The starting design is a 91-residue minibinder that lays two helices and their connecting loop against a polymerase nucleotidyl transferase domain-containing protein from Alphaproteobacteria.

Target: MEGPLREKGITSLALFGSVVRGDARPDSDIDVLVDVDPKARFSLVDLVSVQNLLEERIGRKVDVVTRQGIEPTIRDRVFNEAESVF

Starting design: MSEELRRKIRAFEEILEFALELYKRQFRKFADYYEGGATEEDKRRLRRFLLRFFTAKYEEALEMLGVPEEERRELVREARRRLRRILERAR

Structure prediction before any mutation:
Amino acid sequence: MEGPLREKGITSLALFGSVVRGDARPDSDIDVLVDVDPKARFSLVDLVSVQNLLEERIGRKVDVVTRQGIEPTIRDRVFNEAESVF
Amino acid sequence: MSEELRRKIRAFEEILEFALELYKRQFRKFADYYEGGATEEDKRRLRRFLLRFFTAKYEEALEMLGVPEEERRELVREARRRLRRILERAR
Repeated sequence: MEGPLREKGITSLALFGSVVRGDARPDSDIDVLVDVDPKARFSLVDLVSVQNLLEERIGRKVDVVTRQGIEPTIRDRVFNEAESVF
Repeated sequence: MSEELRRKIRAFEEILEFALELYKRQFRKFADYYEGGATEEDKRRLRRFLLRFFTAKYEEALEMLGVPEEERRELVREARRRLRRILERAR
């Protein structure tokens, strides 16, 4: 799965939220944080595509967010919680 | 506007609906990351941020689709209005 994601300009992927904290219900969305190469044109369409790819692989709903999509005052807190996949 | 472009915009509306739901979920999730719980000021700041970020990304996607500027402005204005209503209802 890493190869197709890197082709879209994704440079790293991490999990955060209830899954990482250990309080996720079986049907909870999986929160995924991605970093994107600043030179890539990562669009809303790409975001939807990435979510669809991950949902197919995992079999659960996935919410994808980029670093720039996190409100700045909480950004460090989200990143400190996140657990890298790659 | 060509018939091909109109068709693409209609297909793109499903992506808009998907995105609106996504940002509603993000508001609820991110509100939990404010130390000591999100105050009303924190929630207002979060709503403003998500609105601005979404608006920029939606306009970017329309531009990449080839939508002329005048039509982009109208589509963005409507999409922003819809997201604002959604975020104001979210708790």

Binder helix 1 runs from target Leu44, past the acidic Asp29, Asp31 and Asp63, to a hydrophobic patch around Phe16 and Ile74. Helix 2 returns along target residues 68 to 72 toward Ser43. All structures and changes in binding described here are computed, not measured. Each step makes three binder substitutions in the current lead, initially the starting design.

We begin with Leu22→Arg, Phe53→Met and Tyr58→Met. The old residues touch, respectively, target Asp63, Gln68 and Gly69, and (faintly) Leu44. The predicted verdict is neutral, and the lead stays. Arg22 gains a salt bridge to target Asp63 while Met53 gives up most of its packing, so the effects may cancel.

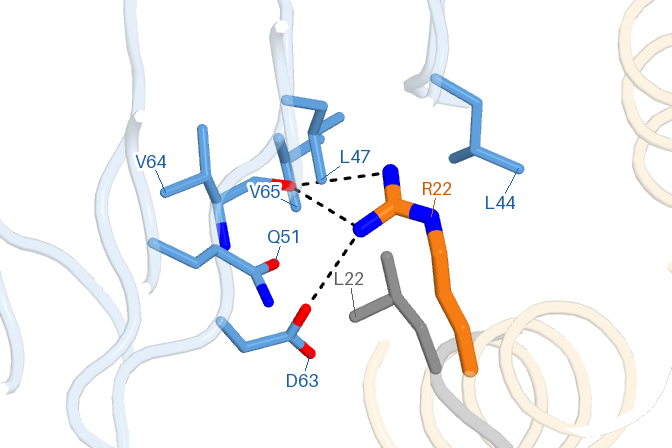
Leu22→Arg near target Leu47, Asp63 and Val64, with the old side chain gray, the new one orange and target residues blue. Throughout, dashed lines are the polar contacts of just the one model drawn; the discussion ignores those that don't recur across predictions.

Next come Tyr33→Arg, Glu35→Tyr and Phe53→Ile. Tyr33 lies against target Phe16, Ile74 and Val78 and hydrogen-bonds to Gly17, Arg21 and Glu81; Glu35 pairs with target Arg77, and Phe53 covers Gln68 and Gly69. Predicted affinity falls sharply, and no reliable binding arrangement emerges. Losing Tyr33, with its hydrophobic ring and polar tip, is a plausible cause.

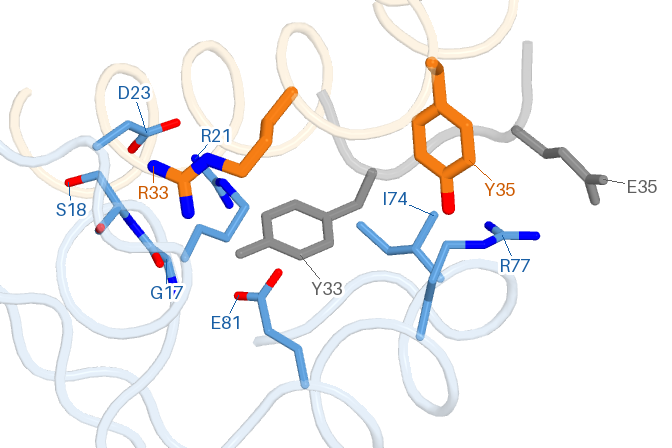
Tyr33→Arg and Glu35→Tyr overlaid on the lead's pose, near target Arg21, Ile74, Arg77 and Glu81.

Another variant carries Leu22→Gln, Tyr34→Lys and Phe49→Asp. Leu22 touches target Asp63, Tyr34 hydrogen-bonds to Glu71 and leans on Ile74, and Phe49 covers target residues 69 to 72. It is modelled as a much weaker binder, with uncertain placement. Two rings disappear, and Asp49 would bring negative charge beside target Glu71.

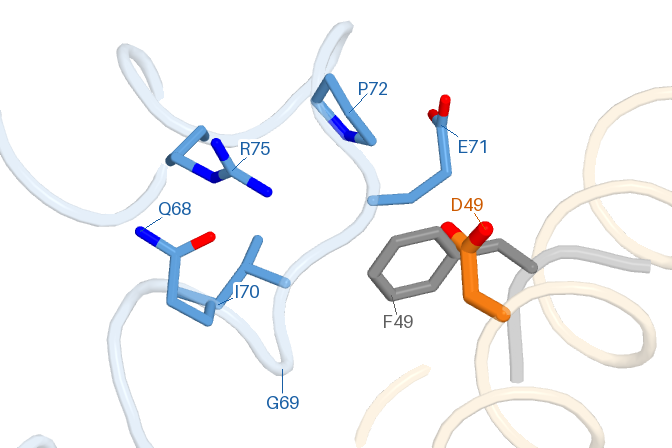
Phe49→Asp overlaid on the lead's pose, beside target Gly69, Ile70, Glu71 and Pro72.

Consider Phe18→Leu, Phe30→Gln and Lys57→Val. Phe18 meets target Val48 and Gln51, Phe30 fills the patch of Phe16, Val65, Ile70, Ile74 and Val78, and Lys57 hydrogen-bonds to the target's Phe42 backbone. Computed affinity is greatly lowered, and the complex is poorly defined. A polar amide probably suits that greasy patch badly.

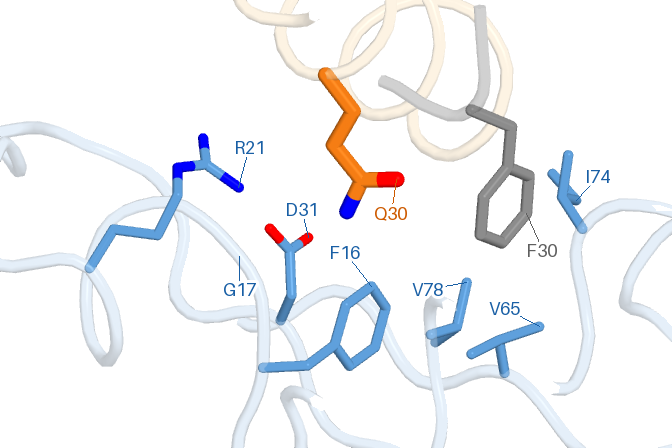
Phe30→Gln overlaid on the lead's pose, among target Phe16, Val65, Ile74 and Val78.

Leu22→Tyr, Phe30→Ile and Arg45→His alter the contacts with target Asp63, the hydrophobic patch and Glu71, respectively. This variant is expected to bind worse. Tyr22 reaches target Leu47 and Val64, and His45 hydrogen-bonds to Glu71, but Ile30 touches only Ile74. Isoleucine, branched close to the backbone, may fit the patch poorly.

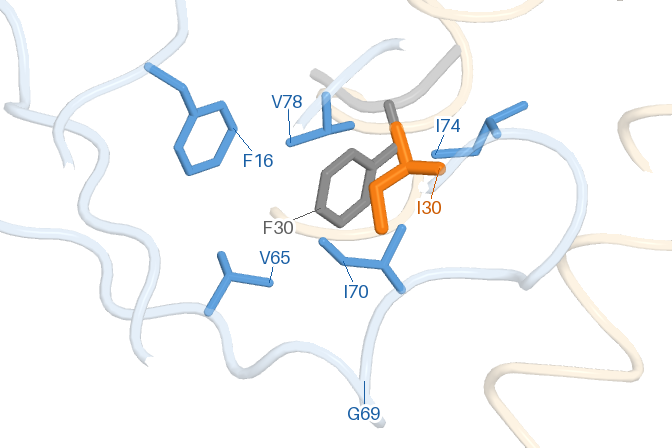
Phe30→Ile among target Phe16, Val65, Ile70 and Ile74.

Now take Leu16→Ala, Arg25→Ala and Met64→Lys. Leu16 has no lasting target contact, Arg25 forms a salt bridge with target Asp63, and Met64 rests on Ser43. The predicted verdict is a large loss. Ala25 reaches nothing, and Lys64 puts positive charge beside target Arg41; both electrostatic changes could contribute.

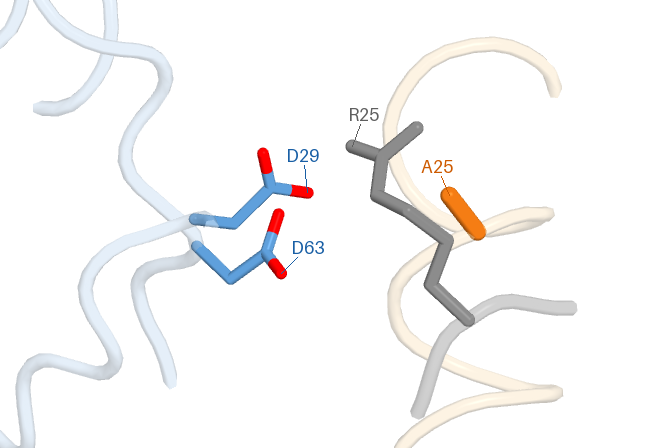
Arg25→Ala opposite target Asp29 and Asp63.

The following step combines Lys29→Met, Arg45→Tyr and Met64→Val. Lys29 pairs with target Asp29, Asp31 and Asp63, while Arg45 touches Glu71 and Met64 touches Ser43. Predicted affinity drops steeply, leaving no dependable model of the complex. Uncharged methionine cannot replace the lysine's salt bridges, which may account for much of this.

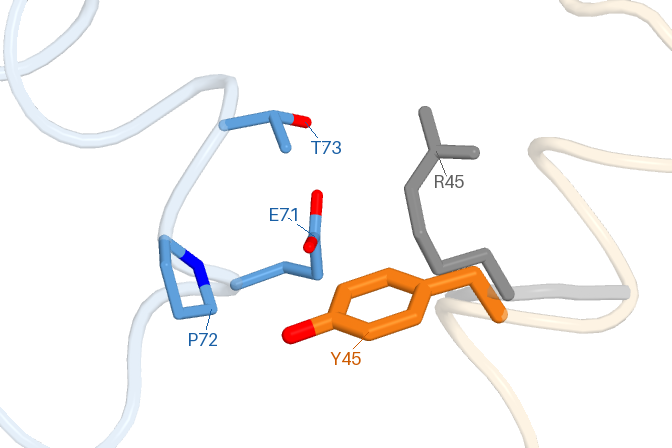
Arg45→Tyr overlaid on the lead's pose, near target Glu71, Pro72 and Thr73.

Tyr34→Val, Phe49→Leu and Lys57→Ile replace both rings beside target Glu71 and the lysine bonded to the Phe42 backbone. The result is modelled as a far weaker binder whose position is unresolved. Hydrophobicity alone seems insufficient here: valine lacks the tyrosine's hydroxyl, and leucine the phenylalanine's flat face.

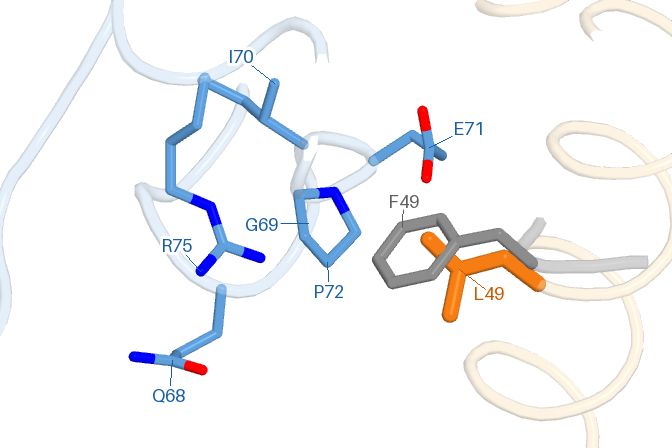
Phe49→Leu overlaid on the lead's pose, beside target Gly69, Ile70, Glu71 and Pro72.

Consider Leu22→Ile, Lys57→Leu and Tyr58→Ala, where the old residues touch target Asp63, bond to Phe42 and graze Leu44, respectively. Computed affinity is raised, and all three carry forward as the current lead. Leu57 nestles against target Phe42, Ser43 and Leu44, with a backbone hydrogen bond to Leu44. Ile22 meets target Gln51, and binder Ile15 adds contacts with target Val45 and Val48. Closer hydrophobic packing is the likely benefit, perhaps helped by the room that Ala58 leaves.

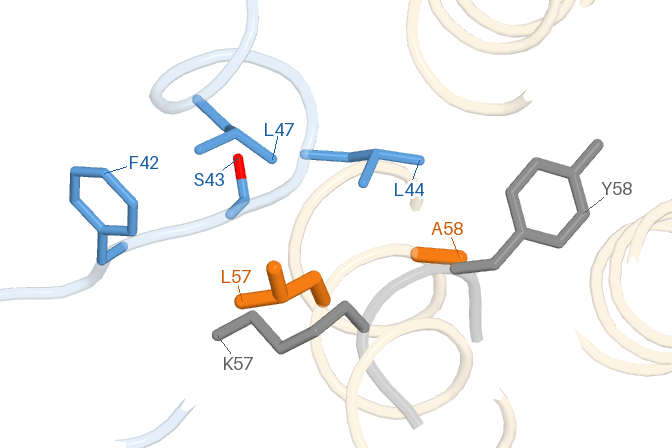
Lys57→Leu and Tyr58→Ala beside target Phe42, Ser43, Leu44 and Leu47.

Lys29→Arg, Tyr34→Leu and Phe54→Leu change residues that contact target Asp31, Glu71 and Ile74, and Leu44, respectively. This variant is expected to bind much worse than the current lead, and it finds no convincing fit. Position 34 again loses its hydrogen bond, and arginine, although still positive, may be too bulky at 29.

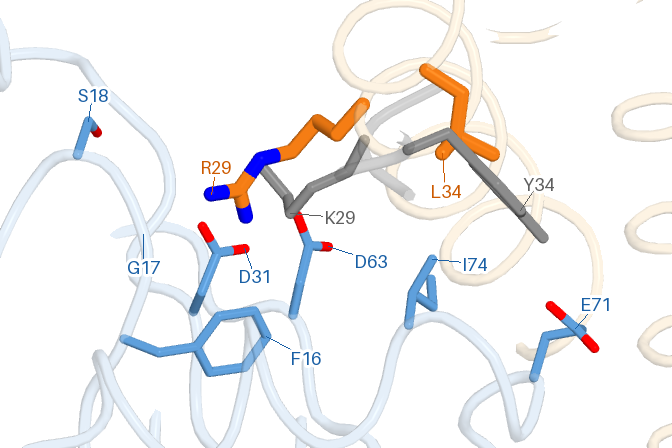
Lys29→Arg and Tyr34→Leu overlaid on the lead's pose, near target Asp31, Asp63, Glu71 and Ile74.

Next are Lys29→Gln, Glu35→Gln and Leu50→Tyr. Lys29 pairs with target Asp31, whereas Glu35 and Leu50 only brush Arg77 and Gly69. The predicted verdict is a heavy loss. The glutamines hydrogen-bond to target Asp31 and Arg77, and Tyr50 adds little contact. A neutral hydrogen bond may be a poor substitute for the lysine's charge.

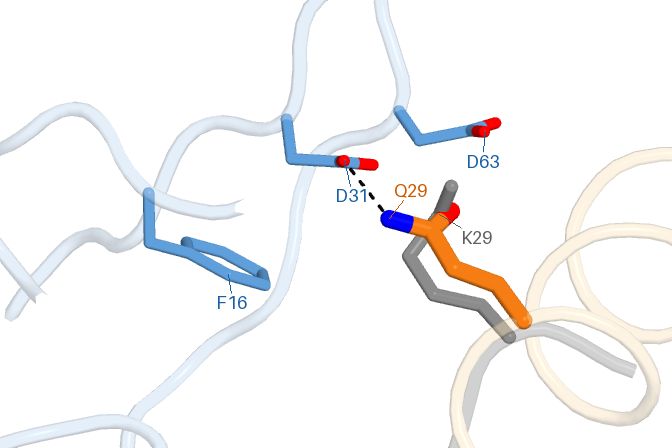
Lys29→Gln near target Phe16, Asp31 and Asp63.

We turn to Ala19→Val, Ala58→Ile and Met64→Glu. Ala19 sits against target Leu44, Ala58 grazes it, and Met64 brushes Arg41, Ser43 and Asp46. Predicted affinity declines greatly. Glu64 gains a salt bridge to target Arg41, but binder Ile15 and Ile22 lose contacts with the target helix bearing Val48. Extra bulk around target Leu44 may push the helices apart.

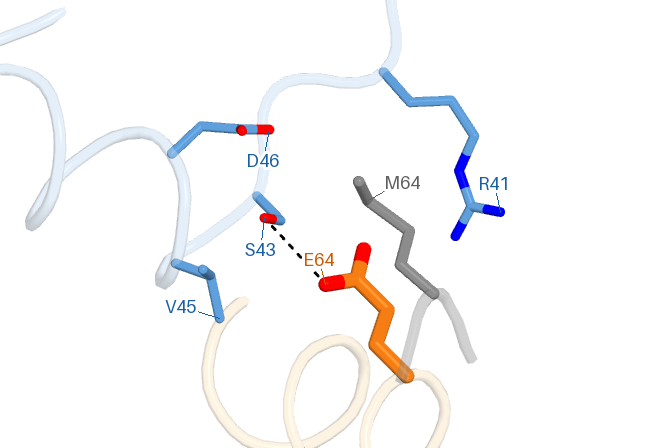
Met64→Glu near target Arg41, Ser43 and Asp46.

Another variant has Arg45→Val, Phe49→Met and Met64→Tyr. Arg45 now pairs with target Glu71, Phe49 covers residues 69 to 72, and Met64 lies loosely near Arg41. It is modelled as a much weaker binder, without a trustworthy placement. Flexible methionine may be unable to stand in for the ring at 49.

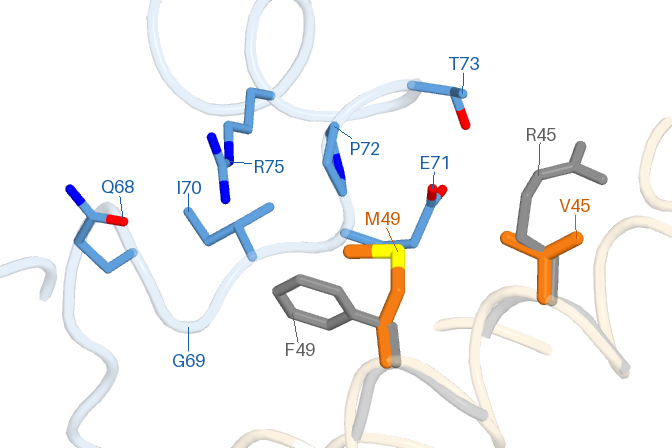
Phe49→Met and Arg45→Val overlaid on the lead's pose, near target Gly69, Glu71 and Pro72.

Consider Glu35→Gln, Ala58→Tyr and Glu60→Tyr. Glu35 and Ala58 skim target Arg77 and Leu44, while Glu60 touches Ser43 and forms a salt bridge with Arg41. Computed affinity is sharply lowered, and the binding mode is unclear. That bridge is forfeited, and Tyr58, accommodated in the starting design, may crowd the repacked interface.

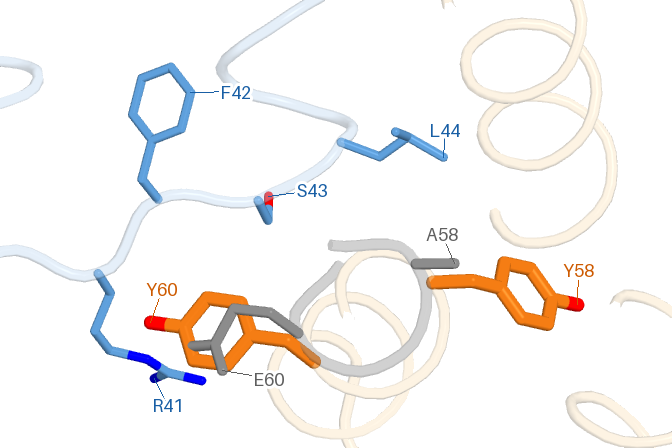
Glu60→Tyr and Ala58→Tyr overlaid on the lead's pose, near target Arg41, Ser43 and Leu44.

Phe30→Leu, Phe49→His and Phe53→His replace the ring in the hydrophobic patch and the two over target residues 68 to 72. This variant is expected to bind better and becomes the current lead, with all three retained. His49 keeps the ring's packing and hydrogen-bonds to the backbone of target Gln68 and Ile70, while His53 bonds to Thr66. Leu30 touches only target Ile70 and Ile74. Flat rings that also satisfy polar groups probably suit this stretch, although no substitution is tested alone.

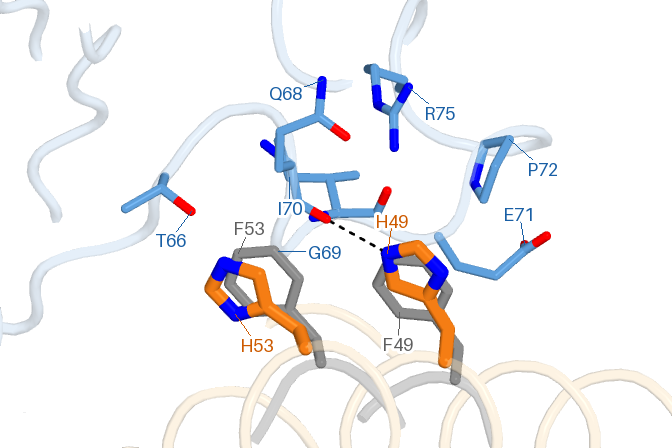
Phe49→His and Phe53→His along target Thr66, Gln68, Gly69 and Ile70.

Now take Phe18→Asp, Glu35→Gly and Phe54→Leu, whose original residues contact target Val48, Arg77 and Leu44. The predicted verdict is neutral, so the lead stands. Asp18 and Leu54 keep their partners, while Gly35 loses a salt bridge. These side chains appear replaceable, which points to positions 29 and 34 in the earlier loss involving Phe54→Leu.

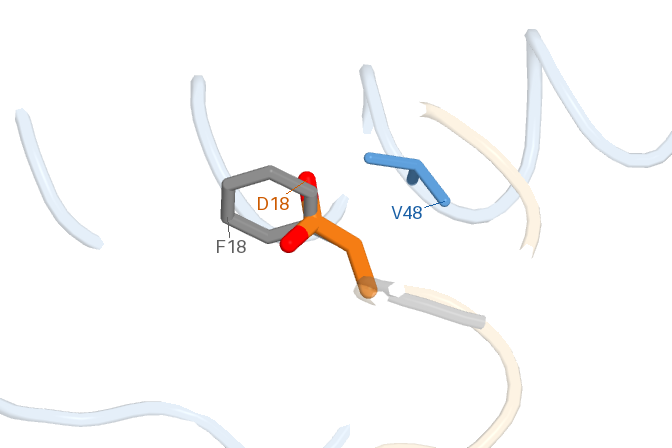
Phe18→Asp beside target Val48.

Then come Tyr23→Val, Gln26→Trp and Leu46→Arg. Tyr23 rests on target Leu47, Gln26 touches Val65 and bonds to the Val64 backbone, and Leu46 skims Glu71. Predicted affinity falls. Trp26 spreads across the target from Leu47 to Gly69 and Arg46 meets Glu71, but Val23 loses contact and binder Arg25 loses its bridge to target Asp29. The large indole may displace its neighbours.

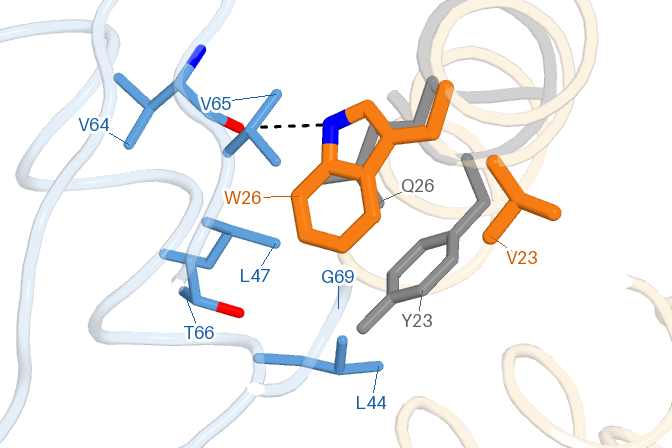
Gln26→Trp and Tyr23→Val near target Leu47, Val64, Val65 and Thr66.

Arg25→Lys, Glu35→Val and Arg45→Leu alter residues paired with target Asp29 and Asp63, Arg77, and Glu71, respectively. The variant is modelled as neither stronger nor weaker, and is not adopted. Lys25 preserves both of its salt bridges, while Val35 and Leu45 keep only packing, suggesting that charge is dispensable at 35 and 45.

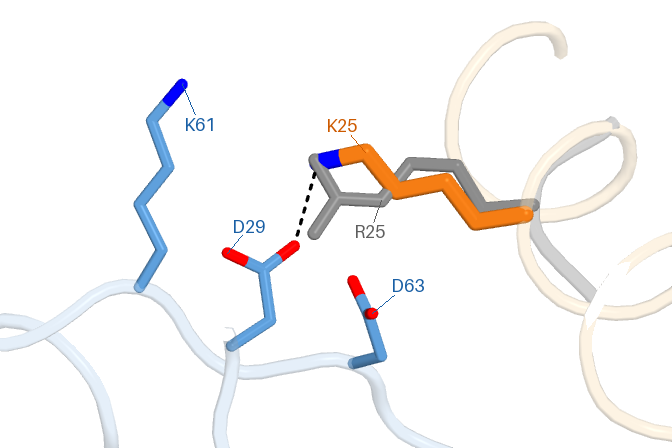
Arg25→Lys near target Asp29, Lys61 and Asp63.

The best design overall therefore carries Leu22→Ile, Phe30→Leu, Phe49→His, Phe53→His, Lys57→Leu and Tyr58→Ala. It is predicted to bind far better than the start, with a confidently modelled interface.

Final design: MSEELRRKIRAFEEILEFALEIYKRQFRKLADYYEGGATEEDKRRLRRHLLRHFTALAEEALEMLGVPEEERRELVREARRRLRRILERAR

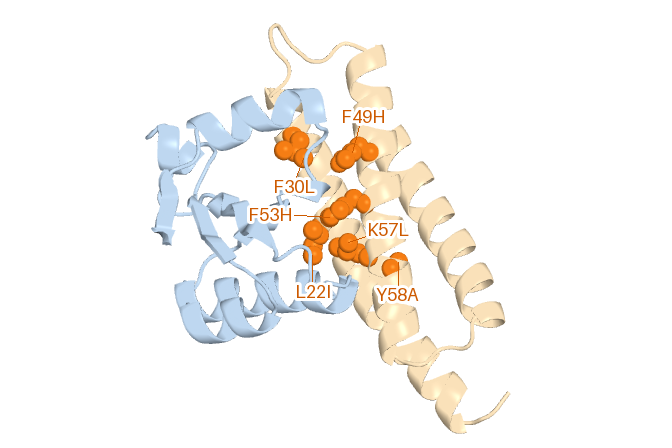
The final complex, with the target pale blue, the binder pale orange and side chains differing from the start as orange spheres.

Because substitutions came in threes, the lessons for single positions are inferences. Around target Leu44, Leu47 and Val48, the predictions favor close hydrophobic packing from binder Ile15, Ile22 and Leu57, with small residues at 19 and 58. Facing the target's aspartates, they favor a positive charge at binder 25 and lysine at 29. The patch around target Ile74 suits binder leucine or phenylalanine at 30 and tyrosines at 33 and 34. Target residues 66 to 72 suit flat, hydrogen-bonding histidines at binder 49 and 53, and target Arg41 suits binder Glu60.

Binder positions 18, 35, 45 and 54 appear more tolerant. The predictions argue against removing the ring at 33, 34 or 49, neutralizing 25 or 29, placing glutamine at 30, or adding bulk at 19, 26 or 58. Every variant replacing Met64 also fares badly, for reasons its light contacts do not explain, so it is best kept.